Tuning a nanobody against a Gemmatimonadota carrier domain

The target, a carrier domain-containing protein from Gemmatimonadota, has this sequence: MSPRSEDFEAGMVAWLNAHFASEGVVVGAETLLFDGGLINSIRVLELIAWTEDAIGMEIPDSRIRMDNFRTIRRIAQVFIEEGTDVAA

The starting nanobody (VHH) is: QVKLEESGGGSVQAGGSLRLSCAASGHTGIPAAMGWFRQVPGKEREGVARINIESDFRWYADSVRDRFTISQDNAKNTVYLQMNSLKLEDTAIYYCTLRLRSPSNIRRATLVWGQGTQVTVSS

Predicted complex (target, then binder):
Amino acid sequence: MSPRSEDFEAGMVAWLNAHFASEGVVVGAETLLFDGGLINSIRVLELIAWTEDAIGMEIPDSRIRMDNFRTIRRIAQVFIEEGTDVAA
Amino acid sequence: QVKLEESGGGSVQAGGSLRLSCAASGHTGIPAAMGWFRQVPGKEREGVARINIESDFRWYADSVRDRFTISQDNAKNTVYLQMNSLKLEDTAIYYCTLRLRSPSNIRRATLVWGQGTQVTVSS
């Protein structure tokens, strides 16, 4: 069972601000994650892994697209609100 | 070899409380998440609660939200499930789970299951 979208967003906001957002920028739900170097290619794997841990399942490779990970809000929309009906 | 040591189950009257514990040991991967699933015989397992180890992010099934609280003690590699206001429908076998990530490929994870702990709620 996936979490509520609002809980997922709050959790990821807290995680990114505590762990990855060290450049004097506060991350929110609508922050563009790849703008300004906040998330690079190595960190995107950690973002995907965190999402998989939160939803309790692997994200199929076909759904791993940069557009789906642009913002925390978009991730929640795709993988919490829309994505519980898609199995790999 | 990975071990999940579960405790705290038992019988309680409706409205009562129980606290489950699960201690992890013997793992070589990165602990990513811990939590509980439950199963009523003859039905499919359902997720109850889960906690992300690094971020302390917690989430709950809607049926237990506001009654159950998951928490962790990282020094002991242990998670707890405080179950309050127990109902007859909470009767089930509760399985602790540990999600371990490979240090060489963080997209690769395995789910380890405990042996299960019976919780019985009576009127």

Numbering runs sequentially along each chain, without an antibody scheme. The site centres on the target's helical stretch from Leu45 to Ile55, with the acidic Glu52 and Asp53, and extends to the following loop and the N-terminal region. Initially, the binder's CDR2 rests Phe57 against target Asp7, Phe8, Gly11 and Trp50, while CDR3 brings Arg99, Arg101 and Arg107 to the acids. All structures and effects here are computed from a predicted interface, and none is measured. Each candidate is built on and compared with the reference, the best design so far.

The first candidate combines N52V, E54S and F57Y in CDR2, and is predicted to improve binding. Where the binder's Asn52 only grazed the target, valine settles against target Asp53 and Ala54. Tyr57 keeps most of the phenylalanine's contacts, trading target Gly11 for Ala54. Ser54 hardly meets the target, but removes a negative charge near an acidic surface. Any of these could contribute, and all three enter the reference.

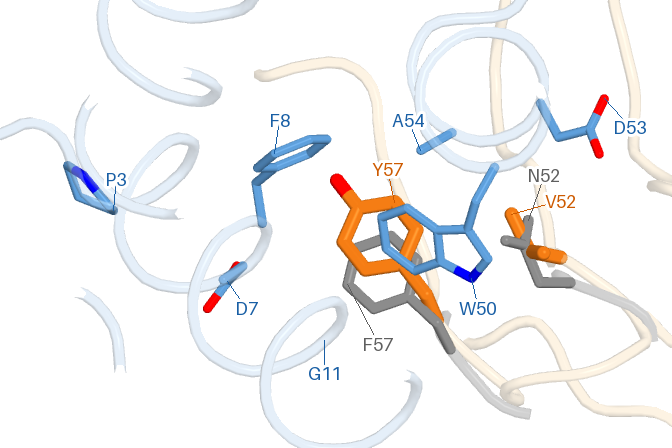
F57Y and N52V near target Asp7, Phe8, Trp50, Asp53 and Ala54, with old side chains gray, new ones orange and target residues blue. In every panel, a dashed line is a polar contact in that particular model; the text follows the consensus of the predictions, so the two can differ.

With R50F, predicted binding is much weaker. The binder's Arg50 hydrogen-bonds to the backbone of target Ala54 and lies against Ile55 and Gly56, whereas the mutant cannot be placed reliably. Backbone carbonyls at the end of a helix welcome hydrogen-bond donors, and phenylalanine has none to offer, which may explain the loss.

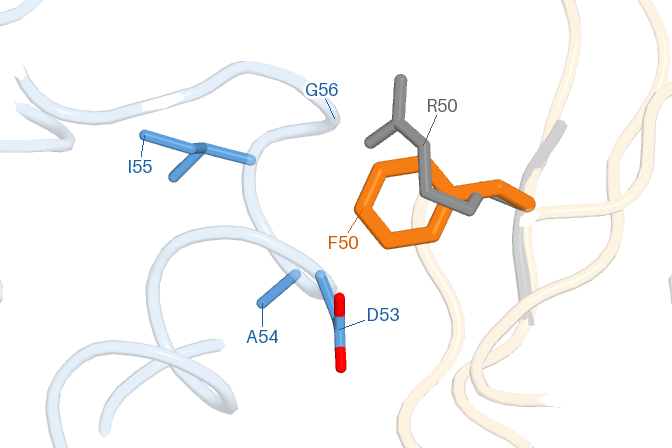
R50F laid onto the reference pose, beside target Asp53, Ala54, Ile55 and Gly56.

P103R, in CDR3, improves the modelled interface. Neither proline nor arginine makes a lasting contact with the target, so the contacts give no explanation, though a change in loop flexibility is conceivable. Arg103 is carried forward.

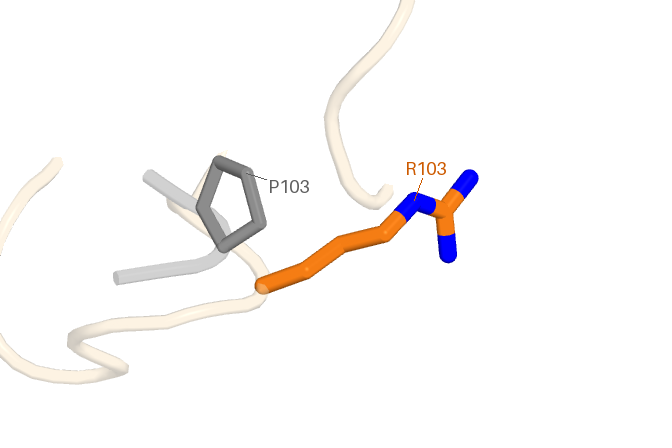
P103R, with no target residue close enough to draw.

R101K is predicted to impair binding. The binder's Arg101 forms salt bridges with target Glu52 and Asp53, and both touches Ala49 and hydrogen-bonds to its backbone. Lysine holds on to Asp53 alone. Charge is evidently not enough: arginine's broad guanidinium group can serve several acceptors at once, which this spot seems to reward.

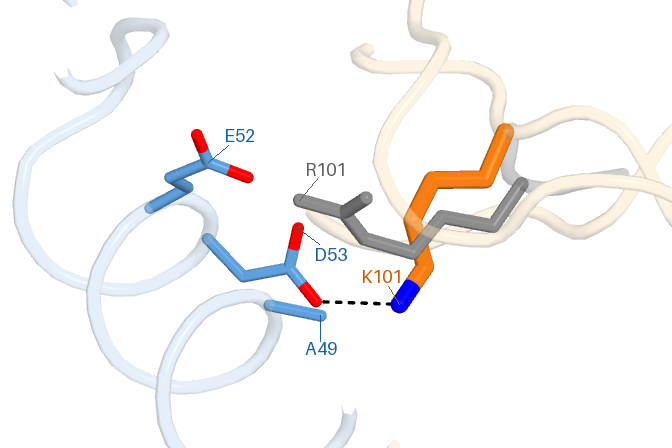
R101K with target Ala49, Glu52 and Asp53.

Mutating S102D, N105D and R108E together leaves predicted binding about the same. None of these CDR3 positions engages the target steadily before or after, although binder Arg50 loses its hydrogen bond to the target's Asp53 backbone. A sizeable shift toward negative charge thus appears tolerable away from the contact surface. The reference is unchanged.

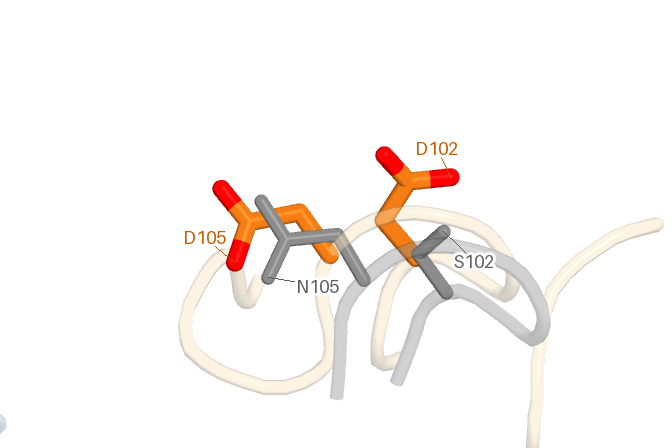
S102D and N105D, with no target residue within drawing range.

The modelled interface deteriorates sharply with V52Y and W59I. In the reference, binder Val52 nestles against target Trp50, Asp53 and Ala54, and binder Trp59 touches target Arg4. The candidate has no dependable binding geometry. Tyrosine may be too large for the valine's space, but the loss of the tryptophan ring could matter too.

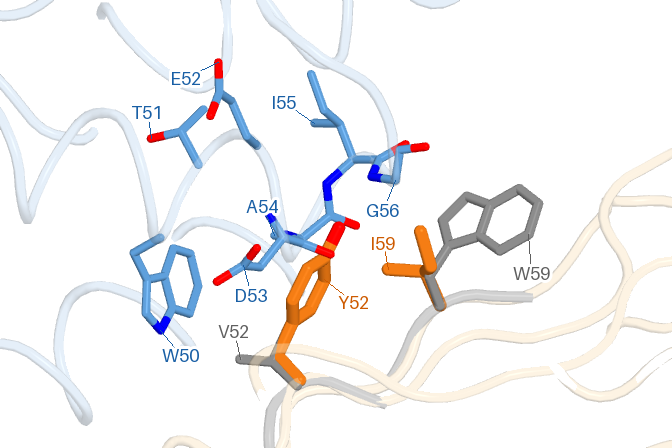
V52Y and W59I superimposed on the reference pose, with target Trp50 through Gly56.

A33T, Y57I and R107Q together make predicted binding far weaker, and the complex becomes uncertain. The binder's Ala33 had only brushed target Asp53, but Tyr57 covered the patch around target Phe8 and Trp50, and Arg107 paired with Glu52 while leaning on Leu45 and Ile48. Removing both an aromatic ring and a salt-bridging charge is plausibly costly, though their shares cannot be separated.

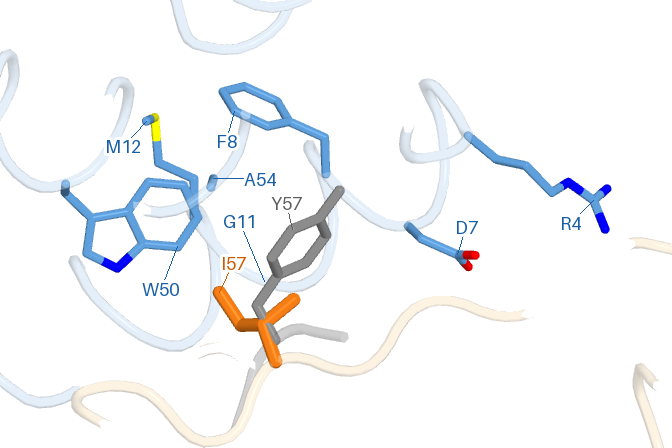
Y57I among target Asp7, Phe8, Gly11, Trp50 and Ala54.

The combination of A32R, W59E and R107K is predicted to impair binding severely, again with no trustworthy placement. It puts a long side chain where binder Ala32 skimmed target Asp53, an acid where Trp59 met target Arg4, and a shorter cation where Arg107 reached target Glu52. The new charges look complementary on paper, but that does not ensure a fit, and no single mutation can be blamed.

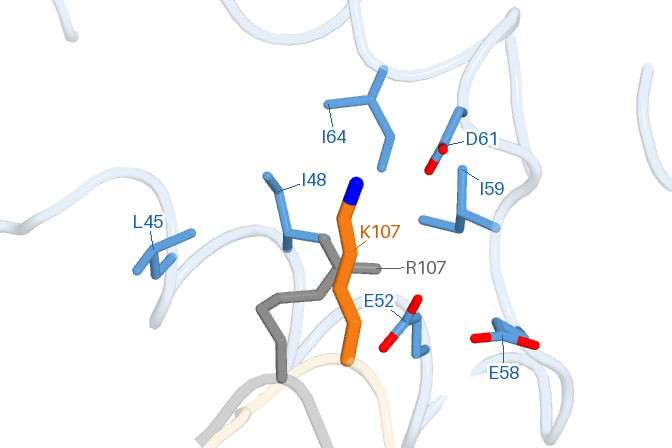
R107K overlaid on the reference pose, near target Leu45, Ile48, Glu52 and Asp61.

Reverting with Y57F weakens predicted binding. Phenylalanine keeps the tyrosine's contacts and adds target Pro3 and Gly11, and binder Trp59 gains contact with the target's N-terminus. Meanwhile, binder Arg50 loses its hydrogen bonds to the backbone of target Asp53, Ala54 and Ile55. The hydroxyl may help seat CDR2 so that those bonds can form. More contact does not necessarily make a better interface.

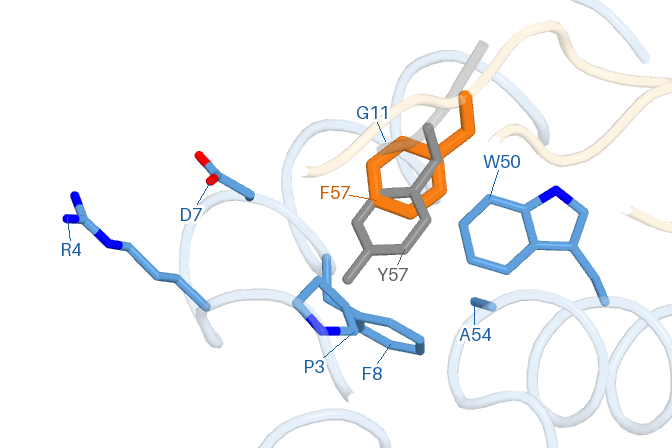
Y57F with target Pro3, Asp7, Phe8, Gly11, Trp50 and Ala54.

Pairing R101N with R107F causes a large deterioration in the modelled interface. These binder arginines supplied salt bridges to target Glu52, with Arg101 also engaging Asp53. Neither replacement is charged, and no convincing complex emerges, consistent with the acidic patch needing positive partners.

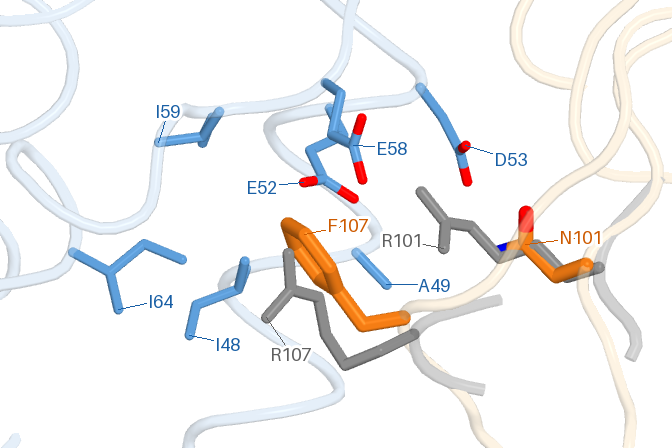
R107F and R101N laid onto the reference pose, near target Ile48, Ala49, Glu52 and Asp53.

With R58K and L111D, predicted binding is stronger. Neither position has a persistent target contact before or after, so the effect is presumably indirect. Binder Tyr57 gains a hydrogen bond to the backbone of target Phe8 and contact with Gly11, and binder Ala33 closes on target Asp53. Binder Arg50, however, lets go of target Ile55 and Gly56. Both mutations join the reference, without separate credit.

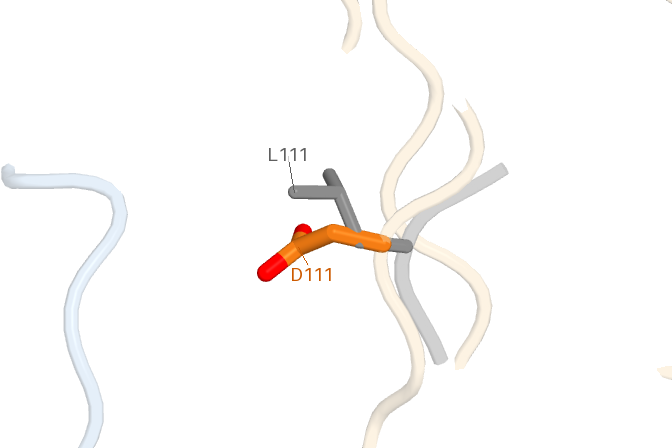
L111D, with no target residue near enough to show.

A33S, V52H and S55D are together predicted to impair binding greatly. Locally they look reasonable: binder Ser33 adds a hydrogen bond to the target's Asp53 backbone, and His52 adds bonds to target Trp50 and Ala54. Binder Asp55 keeps the serine's bond to Trp50 but loses contact with target Trp15. Elsewhere, binder Tyr57 pulls away from target Phe8 and Ala54, and Arg50 loses its bond to Asp53. The new polar contacts may come at the expense of a closer hydrophobic fit.

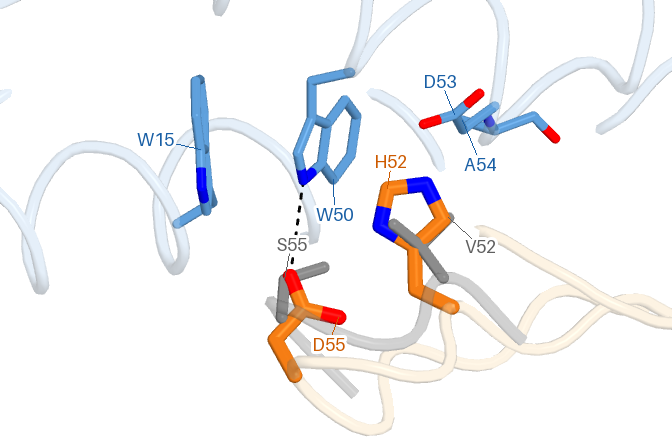
V52H and S55D with target Trp15, Trp50, Asp53 and Ala54.

Y57R makes predicted binding much weaker and leaves the docking unresolved. The binder's tyrosine sat among target Asp7, Phe8, Gly11, Trp50 and Ala54, hydrogen-bonding to the Phe8 backbone. Despite the nearby aspartate, this largely nonpolar patch seems to prefer a flat ring to a flexible, charged chain.

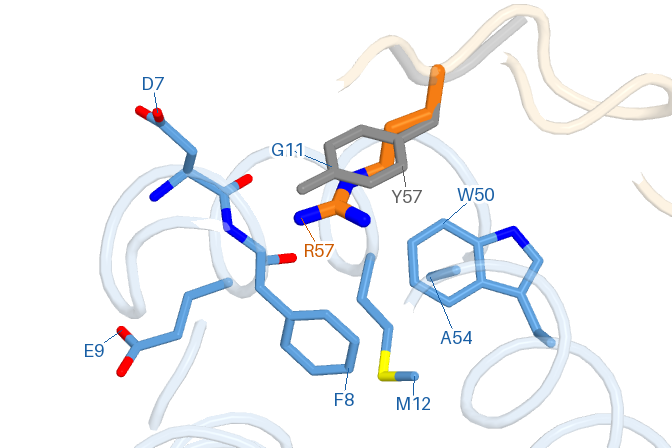
Y57R superimposed on the reference pose, among target Asp7, Phe8, Gly11, Trp50 and Ala54.

The modelled interface deteriorates with A33V and R50Y. Binder Val33 touches target Asp53 as alanine did. Tyr50 replaces the arginine's bond to the Asp53 backbone with bonds to target Ala54 and Gly56, while binder Tyr57 loses its bond to target Phe8. Tyrosine's hydroxyl may explain why this candidate fares less badly than R50F, although the valine and the changed reference blur that comparison.

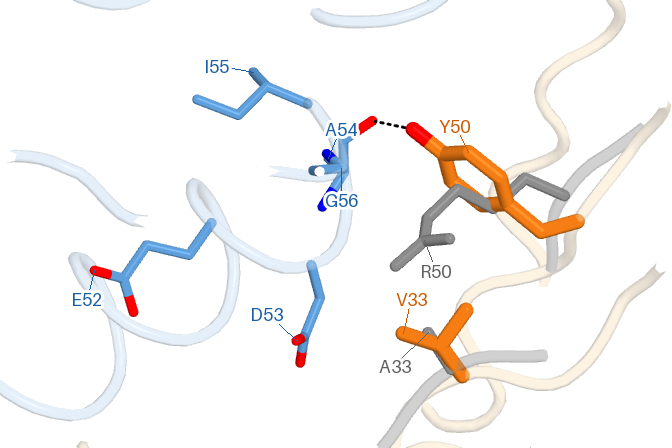
R50Y and A33V beside target Glu52 through Gly56.

S55P is predicted to impair binding. Proline touches target Ala14, Trp15 and Trp50, but cannot donate a hydrogen bond and loses the one serine made with Trp50. The backbone of binder Ser54 picks up a bond to that tryptophan, yet binder Trp59 and Arg107 lose theirs to the target backbone. The rigid ring may be shifting how the nanobody sits.

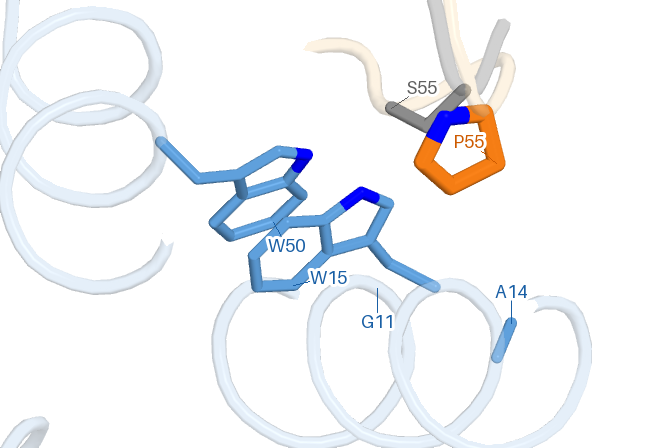
S55P with target Gly11, Ala14, Trp15 and Trp50.

For R101Y, predicted binding is far weaker, with no reliable arrangement of the two proteins. Tyrosine cannot reproduce the binder arginine's salt bridges to target Glu52 and Asp53. Alongside the milder loss with lysine, this suggests that both charge and guanidinium geometry matter here.

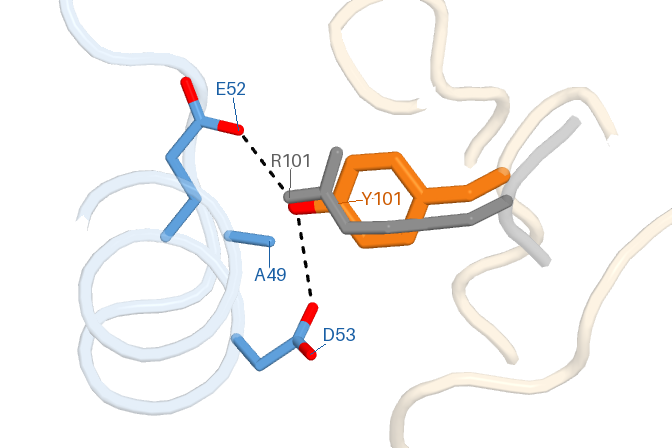
R101Y beside target Ala49, Glu52 and Asp53.

V52L weakens predicted binding. Leucine retains the valine's contacts with target Trp50 and Asp53 but loses Ala54. Binder Tyr57 also comes off target Phe8 and Ala54, and Ala33 off Asp53. Even slightly more bulk appears to unseat the neighbours, in keeping with the poor results of the candidates containing tyrosine or histidine here.

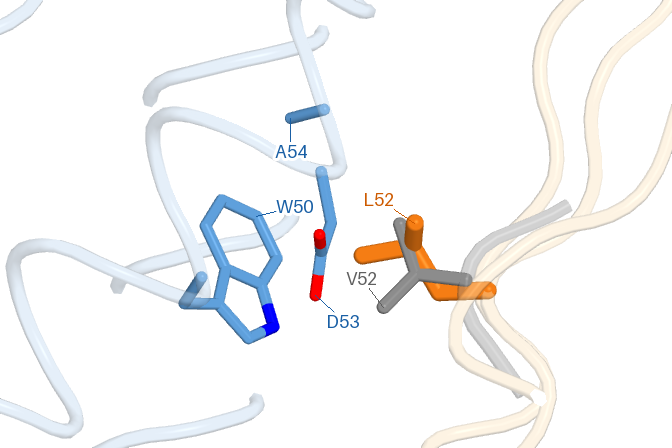
V52L with target Trp50, Asp53 and Ala54.

The best design overall carries N52V, E54S, F57Y, R58K, P103R and L111D. Its predicted binding is much stronger than the starting nanobody's, and its interface is modelled with confidence.

Final sequence: QVKLEESGGGSVQAGGSLRLSCAASGHTGIPAAMGWFRQVPGKEREGVARIVISSDYKWYADSVRDRFTISQDNAKNTVYLQMNSLKLEDTAIYYCTLRLRSRSNIRRATDVWGQGTQVTVSS

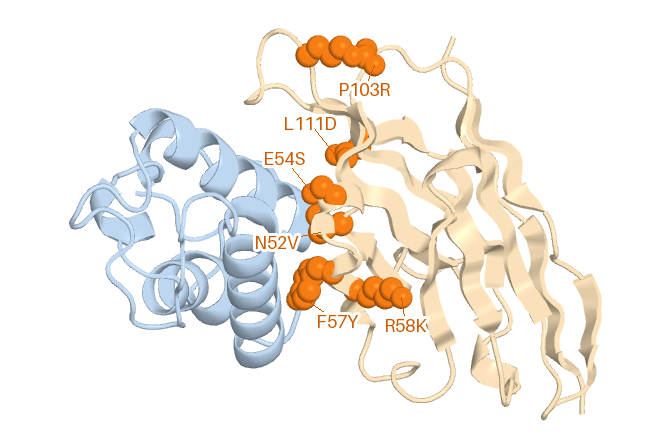
The whole final complex, with the target pale blue, the binder pale orange and side chains that differ from the start shown as orange spheres.

For this target, the predictions favor arginines facing the acidic helix and a closely fitted CDR2. Binder Arg101 should span target Glu52 and Asp53, and Arg50 should donate to the backbone at the helix end. Binder Tyr57 suits the patch around target Phe8 and Trp50, supported by a compact valine at binder position 52 and a serine at 55 that hydrogen-bonds to Trp50. Binder Arg107, which pairs with target Glu52 and Asp61, and Trp59, at the target's N-terminus, look worth keeping, though neither is tested alone. Binder Arg99, Ile106, Asp62 and Arg65 also make contacts but are never varied.

The predictions argue against aromatic replacements at binder positions 50 and 101, lysine at 101, extra bulk at 52, proline at 55, and giving up either the ring or the hydroxyl at 57. Positions off the contact surface leave more room for change and can improve the modelled interface, for reasons the contacts do not settle.